Researcher: The target is a DUF1905 domain-containing protein from Campylobacterota.

Target sequence: MCNTIQKSYKFKSVLIQPNGWVFAPLPSSLKIEAVHPFGRTPIVATIDNNSWNTSIWTQKDGQSMIAIPKKIRGSLCKGDTVKIKFIFDHDRFV

Starting binder: GLAEVARELRRVARAVARRTMPLREQRRELRRLMREVVEAEDLRYLPFWFEIRDLLKEVERRMQ

Co-folded model of the target and the binder:
């Protein structure tokens, strides 16, 4: 029997804006394996029922974050708290 | 577009590595490229954001 149900992950994050680009840091309790060079992991992310294809970027110190494009974040900005849901996008792992 | 940013970033990155450009000019060019990347609002530019960030850190370190 083949089970294709994908696990979803949820977290809250306070947005940051280093060098002008808005990111949502992941909590350290969510461990992310990098599957491509430069520490990125393909995902489909969702905020408030708006989904987009992106990646989790994991830095050398283990800190992971998701970039939030303007058309997804709308009026959200640095310092705001967001709830993010994501699933791994296995089709883009290769 | 993406191709132009990639070309310009490679040129500036080579200048950073080879030390063929004054440090203030390197920083100015990297800041210009970062502004372009951020203003594009396009996730395809995100790898350039990370590379420019790292180059700026190195240039600013050398300026200390």
């Amino acid at each position: 029997m083949c089970n294709t149900i994908q696990k979803s992950y949820k977290f809250k994050s306070v947005l940051i804006q280093p060098n002008g680009w808005v990111f949502a840091p992941l909590p350290s309790s969510l461990k992310i394996e990098a599957v491509h060079p430069f520490g990125r992991t393909p995902i489909v992310a969702t905020i408030d029922n708006n989904s987009w294809n992106t990646s989790i970027w994991t830095q050398k110190d283990g800190q992971s974050m998701i970039a939030i494009p303007k058309k997804i974040r709308g009026s959200l900005c640095k310092g705001d708290t967001v709830k993010i849901k994501f699933i791994f996008d296995h089709d883009r792992f290769v | 577009g993406l191709a132009e940013v990639a070309r310009e970033l490679r040129r500036v990155a080579r200048a950073v590595a080879r030390r063929t450009m004054p440090l203030r000019e390197q920083r100015r060019e990297l800041r210009r490229l970062m502004r372009e990347v951020v203003e594009a609002e396009d996730l395809r530019y995100l790898p350039f954001w990370f590379e420019i960030r790292d180059l700026l850190k190195e240039v600013e370190r050398r300026m200390q």

Modeller: All structures and outcomes here are computed predictions, plausible but unverified by measurement.

Researcher: Does E41K+W49Y improve binding over the starting binder?

Modeller: No, predicted binding declines. The binder's W49, in helix 3, rests against the target's P18, N19, W21 and F23, while E41, in a loop, grazes target K70. The mutant has no reliable placement. Tyrosine may cover that patch less well, or lysine may repel K70, but the edits cannot be separated.

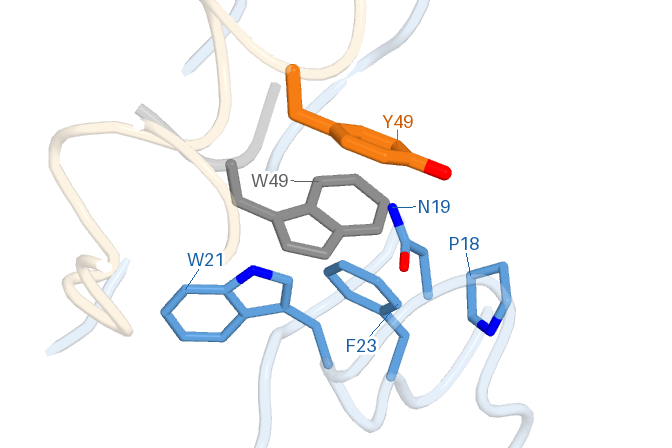
W49Y beside target P18, N19, W21 and F23, with the old side chain gray, the new one orange and target residues blue. Only one of the repeated predictions is pictured each time, with dashes for its possible hydrogen bonds; the discussion ignores those that don't recur across predictions.

Researcher: Does D42M+L43Y cost us any binding?

Modeller: Yes, binding is predicted to weaken. Binder loop residue D42 only brushes target W21, and L43, in helix 3, leans on target P69. The mutant's position is uncertain, so I can only suggest that tyrosine is too bulky or that the loop misses its aspartate.

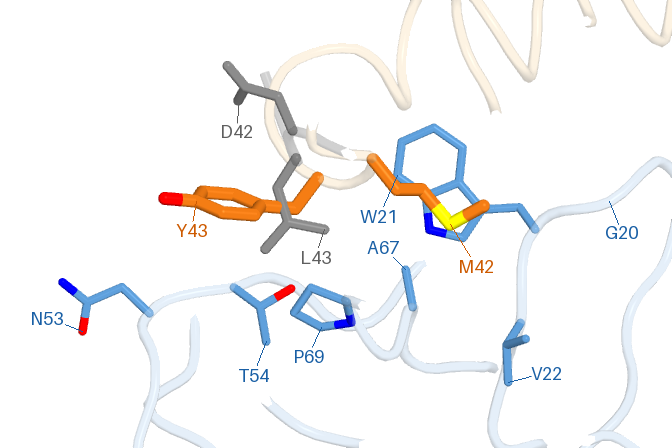
D42M+L43Y laid onto the earlier pose, near target W21, T54 and P69.

Researcher: Evaluate the effect of V37I on affinity.

Modeller: There is no discernible effect on predicted affinity. Valine and isoleucine at this helix 2 position both lie against target W21, so the extra carbon seems to fit without adding much. We keep the starting binder as the current lead.

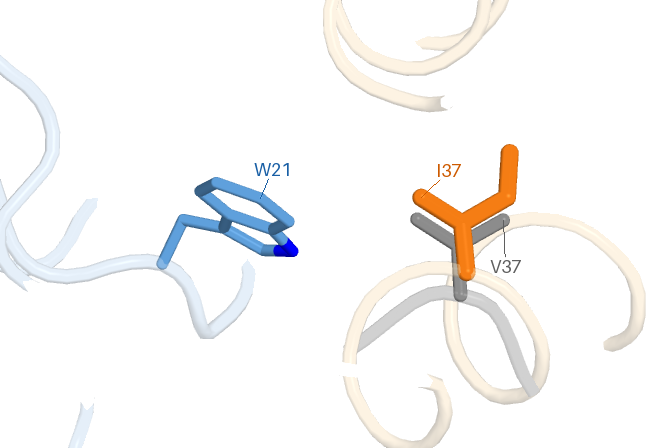
V37I beside target W21.

Researcher: Does E41A+R53K leave the target bound more firmly?

Modeller: No, less firmly in the prediction. The binder's R53, in helix 3, hydrogen-bonds to target Q59. Lysine keeps the charge but has less reach, and alanine removes the acid near target K70. Either could matter, and the mutant's binding geometry is unresolved.

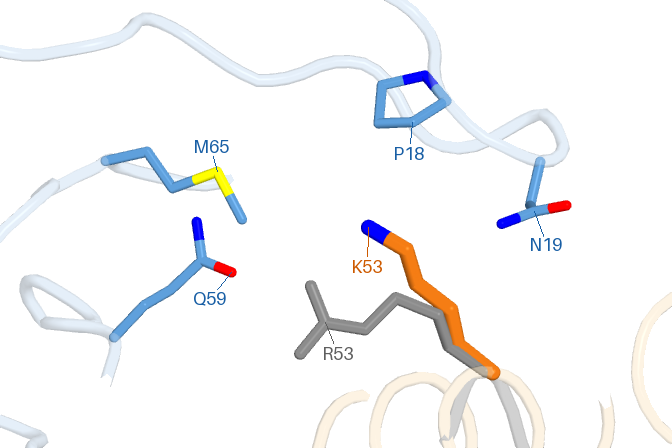
R53K laid onto the earlier pose, near target N19, Q59 and M65.

Researcher: Is binding improved with V37I+L46Y?

Modeller: No, predicted binding declines sharply. The binder's L46, in helix 3, nestles among target W21, F23, W57 and A67, and the mutant finds no dependable pose. Since V37I alone is neutral, tyrosine is the likely cause, perhaps too large and polar for this hydrophobic pocket.

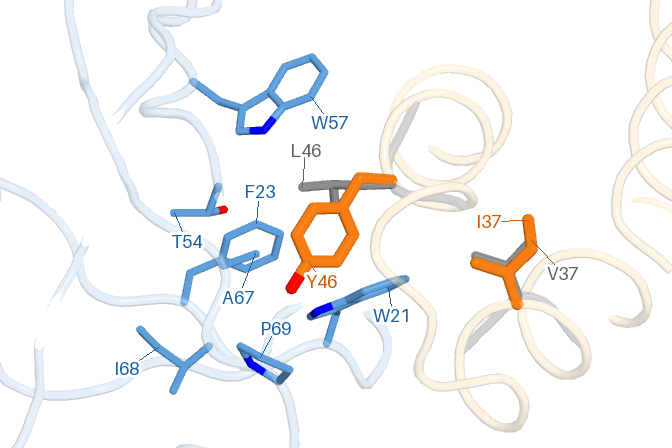
V37I+L46Y laid onto the earlier pose, near target W21, F23, W57 and A67.

Researcher: Do we lose any binding with V37W+R53H?

Modeller: Yes, a loss is expected. Tryptophan may crowd target W21 where valine fits, and histidine may fall short of target Q59. With no trustworthy structure for the mutant, both remain guesses.

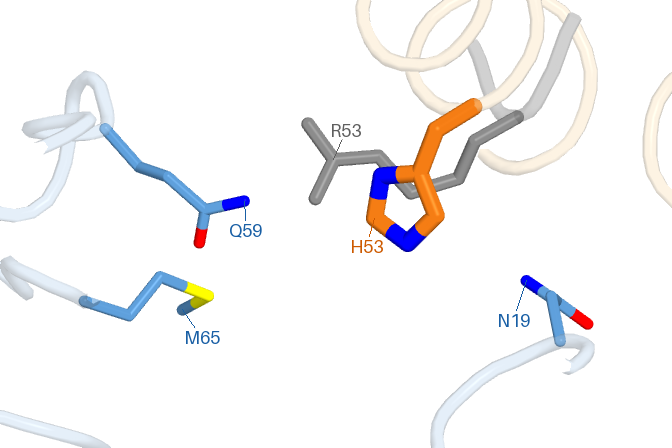
R53H near target N19, Q59 and M65.

Researcher: What does M34N+R53S do to affinity?

Modeller: Predicted affinity increases. In helix 2, M34 simply rests on target N19, whereas N34 hydrogen-bonds to its backbone. S53 gives up target Q59 and bonds to N19 too, and the binder's W49 gains a bond to the N19 backbone. Small polar groups seem to suit this target loop, though neither edit can take sole credit. This becomes the current lead.

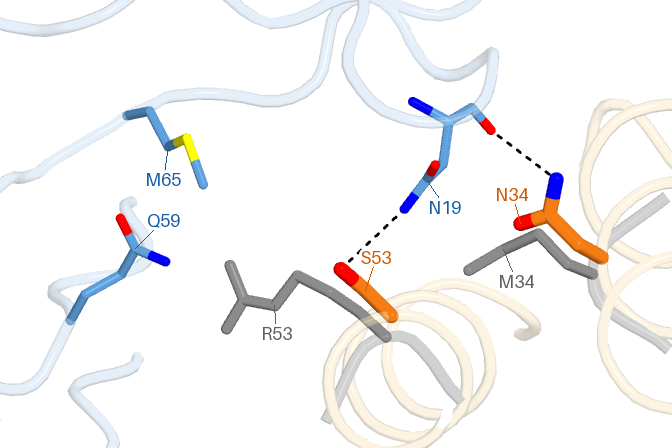
M34N+R53S near target N19, Q59 and M65.

Researcher: Does V38K+L43M hold the target more firmly than the current lead?

Modeller: No, far less firmly, by prediction. The binder's V38, in helix 2, sits against target G20, and L43 now only skims the area around target T54 and P69. The mutant cannot be placed with confidence. A long, charged lysine may fit poorly against glycine, but methionine could also contribute.

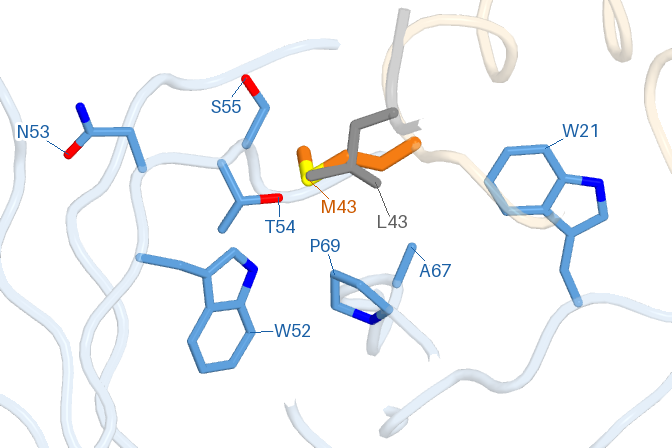
L43M near target W21, T54, A67 and P69.

Researcher: Does N34A+E41M improve on the current lead?

Modeller: No, computed binding falls steeply. Alanine cannot make N34's side-chain bond to the target N19 backbone, and methionine removes the negative charge lying against target K70. Both are plausible losses, but no clear pose emerges to distinguish them.

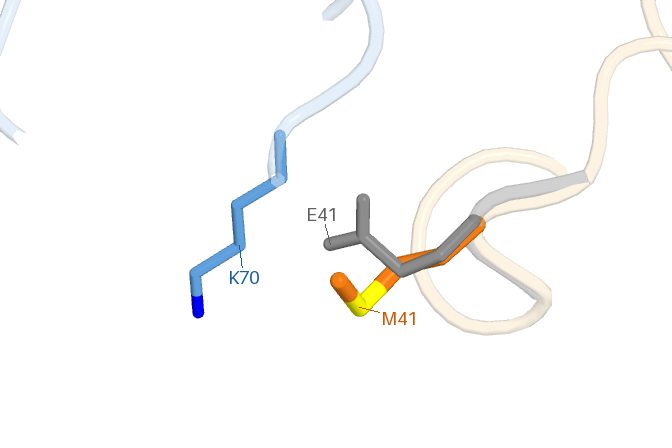
E41M laid onto the earlier pose, beside target K70.

Researcher: Is there a binding cost to L43I?

Modeller: Yes, a large predicted one, and the mutant has no settled pose. Leucine makes only glancing contact with target W21, W52, N53, T54, A67 and P69, so lost contacts hardly explain it. Isoleucine's branching near the backbone might disturb this end of helix 3.

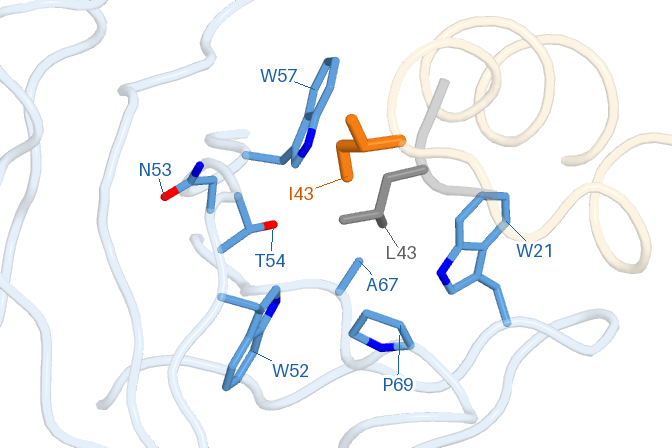
L43I near target W21, W52, T54 and P69.

Researcher: Assess the effect of L43M+P47M on affinity.

Modeller: Predicted affinity stays about level. M43 settles against target W21 and P69. M47, in helix 3, keeps proline's contact with target W57 and adds target F38, while binder E41 forms a salt bridge with target K70. These additions bring no net benefit, so neither edit is kept. Tolerance of M43 here points toward V38K in the earlier pair, unless M47 is compensating.

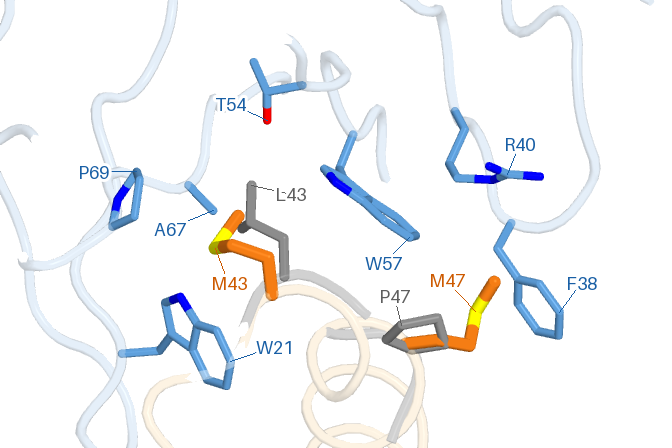
L43M+P47M near target W21, F38, W57 and P69.

Researcher: Is the target held more firmly with W49I+F50W?

Modeller: No, it is predicted to be held much less firmly. Isoleucine lacks W49's broad ring and the side-chain donor for bonding to target N19. The binder's F50, also in helix 3, fits against target F23, W57 and M65, where tryptophan may be too big. The mutant's pose is too uncertain to apportion blame.

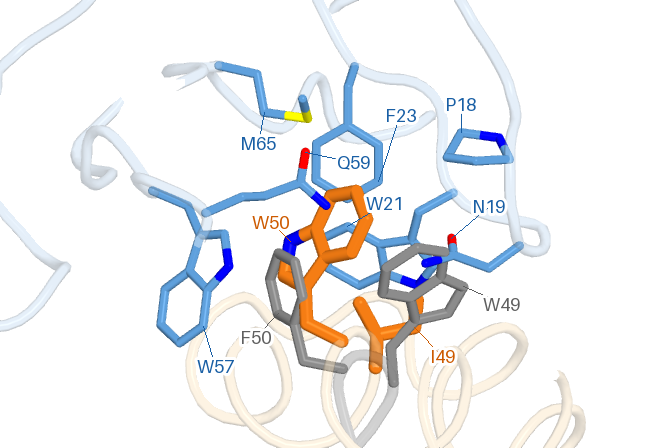
W49I+F50W near target N19, W21, F23, W57 and M65.

Researcher: Does N34I give better binding?

Modeller: No, modelled binding declines. Isoleucine still touches target N19 but loses the hydrogen bond to its backbone, and a salt bridge between binder E41 and target K70 does not compensate. This single edit suggests that position 34 benefits from polar pairing more than from hydrophobic contact.

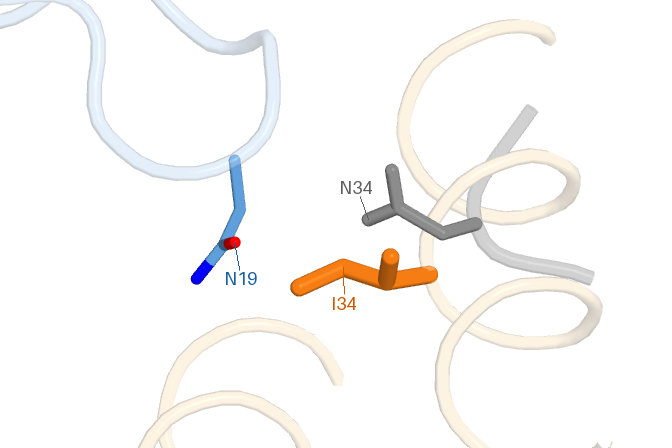
N34I beside target N19.

Researcher: Does L43E cost anything in binding?

Modeller: No, it brings a large predicted gain. Where leucine only skims the surface, glutamate lies against target T54 and hydrogen-bonds to it. Binder P47 also reaches target F38 and binder F50 reaches target Q59, although binder L46 loses target A67. The edge of this target strand apparently rewards a hydrogen-bond acceptor. L43E joins the current lead.

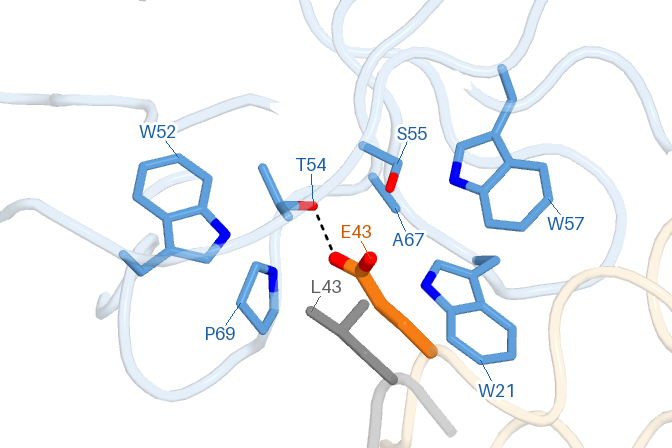
L43E near target W52, T54 and S55.

Researcher: How does E41D+S53R affect affinity?

Modeller: Computed affinity rises. E41 grazes target K70, but the shorter D41 tucks against target P69 and K70 and hydrogen-bonds to the backbone of K70 and K71. That resembles an aspartate capping the start of a helix. The restored R53 trades target N19 for Q59, and binder L46 regains target A67. Their separate shares are unknown, and both edits enter the current lead.

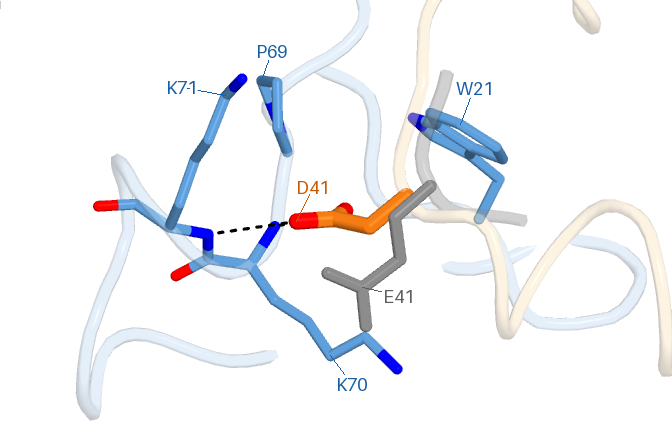
E41D near target P69, K70 and K71.

Researcher: Does D41S+E43P bind the target more firmly?

Modeller: No, far less firmly in the prediction. S41 loses the bonds to the target's K70 and K71 backbone and only brushes W21 and K70. P43 loses glutamate's bonds, now to both target W52 and T54, and scarcely reaches W21. Removing both polar anchors probably explains the drop.

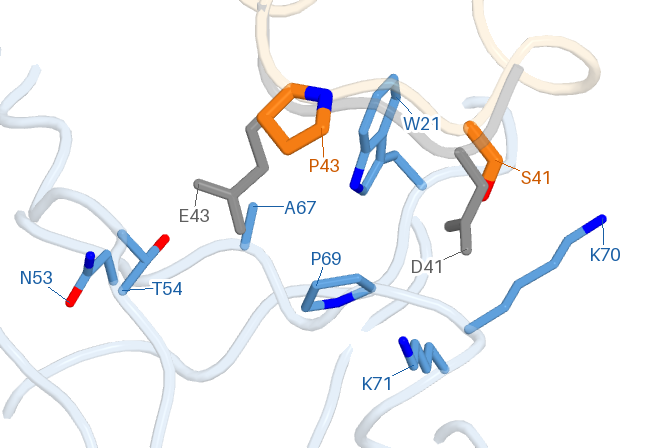
D41S+E43P near target W21, T54, K70 and K71.

Researcher: Is D42T+L46M an improvement in binding?

Modeller: No, predicted binding is on a par. T42 is as peripheral as aspartate, and flexible M46 fills the same target pocket as leucine. Binder E43 adds bonds to target S55, binder V38 replaces V37 against target W21, and binder F50 loses target F23. These shifts seem to balance, and the current lead stays.

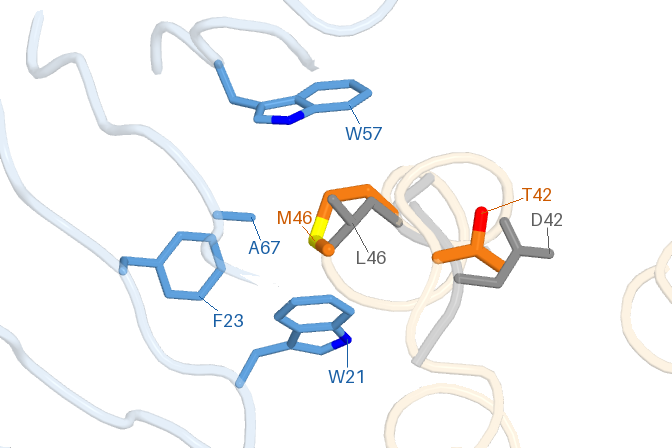
D42T+L46M near target W21, F23, W57 and A67.

Researcher: Does F50Y+L56V cost us binding?

Modeller: Yes, a large loss is predicted. Y50 keeps target W57 and M65 but loses F23, and binder P47 loses target F38. Position 56, in helix 3, has no steady target contact with either residue. The hydroxyl may displace the ring at 50, though valine could also weaken the helix.

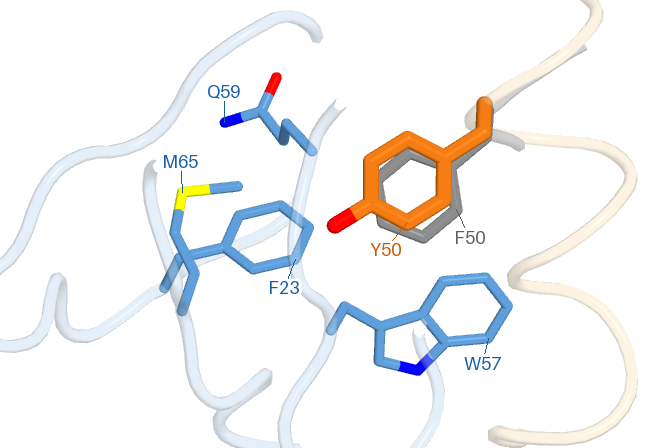
F50Y near target F23, W57, Q59 and M65.

Researcher: Evaluate D42F+F50M for affinity.

Modeller: Predicted affinity drops greatly. F42 reaches target W21, F23 and A67, while M50 keeps target W57 and trades F23 and M65 for F38. Binder E43 gains a bond to the target S55 backbone and binder R53 meets target N19, but binder D41 loses its hold on target P69 and K70. The new contacts seem to come at the expense of a better arrangement.

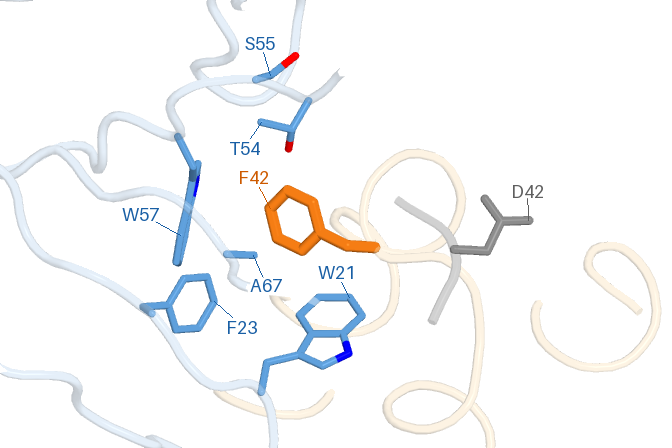
D42F near target W21, F23 and A67, with the old binder laid onto the new pose.

Researcher: Which design is best overall?

Modeller: The one carrying M34N+E41D+L43E, with arginine back at 53. It has a confidently modelled interface and is predicted to bind far better than the start.

Final binder: GLAEVARELRRVARAVARRTMPLREQRRELRRLNREVVEADDERYLPFWFEIRDLLKEVERRMQ

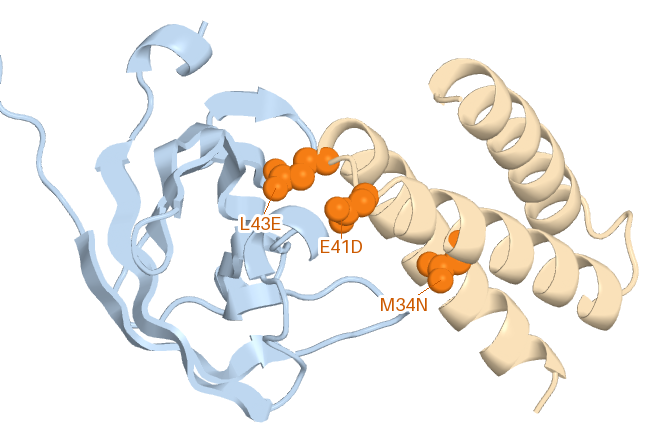
The final complex, with the target pale blue, the binder pale orange and side chains that differ from the start as orange spheres.

Researcher: What does this target want from a binder?

Modeller: The predictions favor a snug hydrophobic center ringed by hydrogen bonds. The binder's L46, P47, W49 and F50 cover the target surface around W21, F23 and W57, with V37 and V38 against target W21 and G20. Isoleucine is tolerated at 37, as is methionine at 46 or 47 within the pairs tried.

Around the rim, they favor asparagine at 34 for the target's N19 backbone, aspartate at 41 for its K70 and K71 backbone, and glutamate at 43 for its W52 and T54. The single edits at 34 and 43 give the clearest evidence. Arginine at 53 pairs with target Q59, though serine also appears in an improved design.

They disfavor isoleucine at 34 or 43 and, probably, tyrosine at 46. Paired edits also suggest avoiding lysine at 38, replacements for W49 or F50, and large hydrophobic residues at 42. Extra contact alone does not reliably improve predicted binding, and the gains come with well-placed polar groups around an intact center.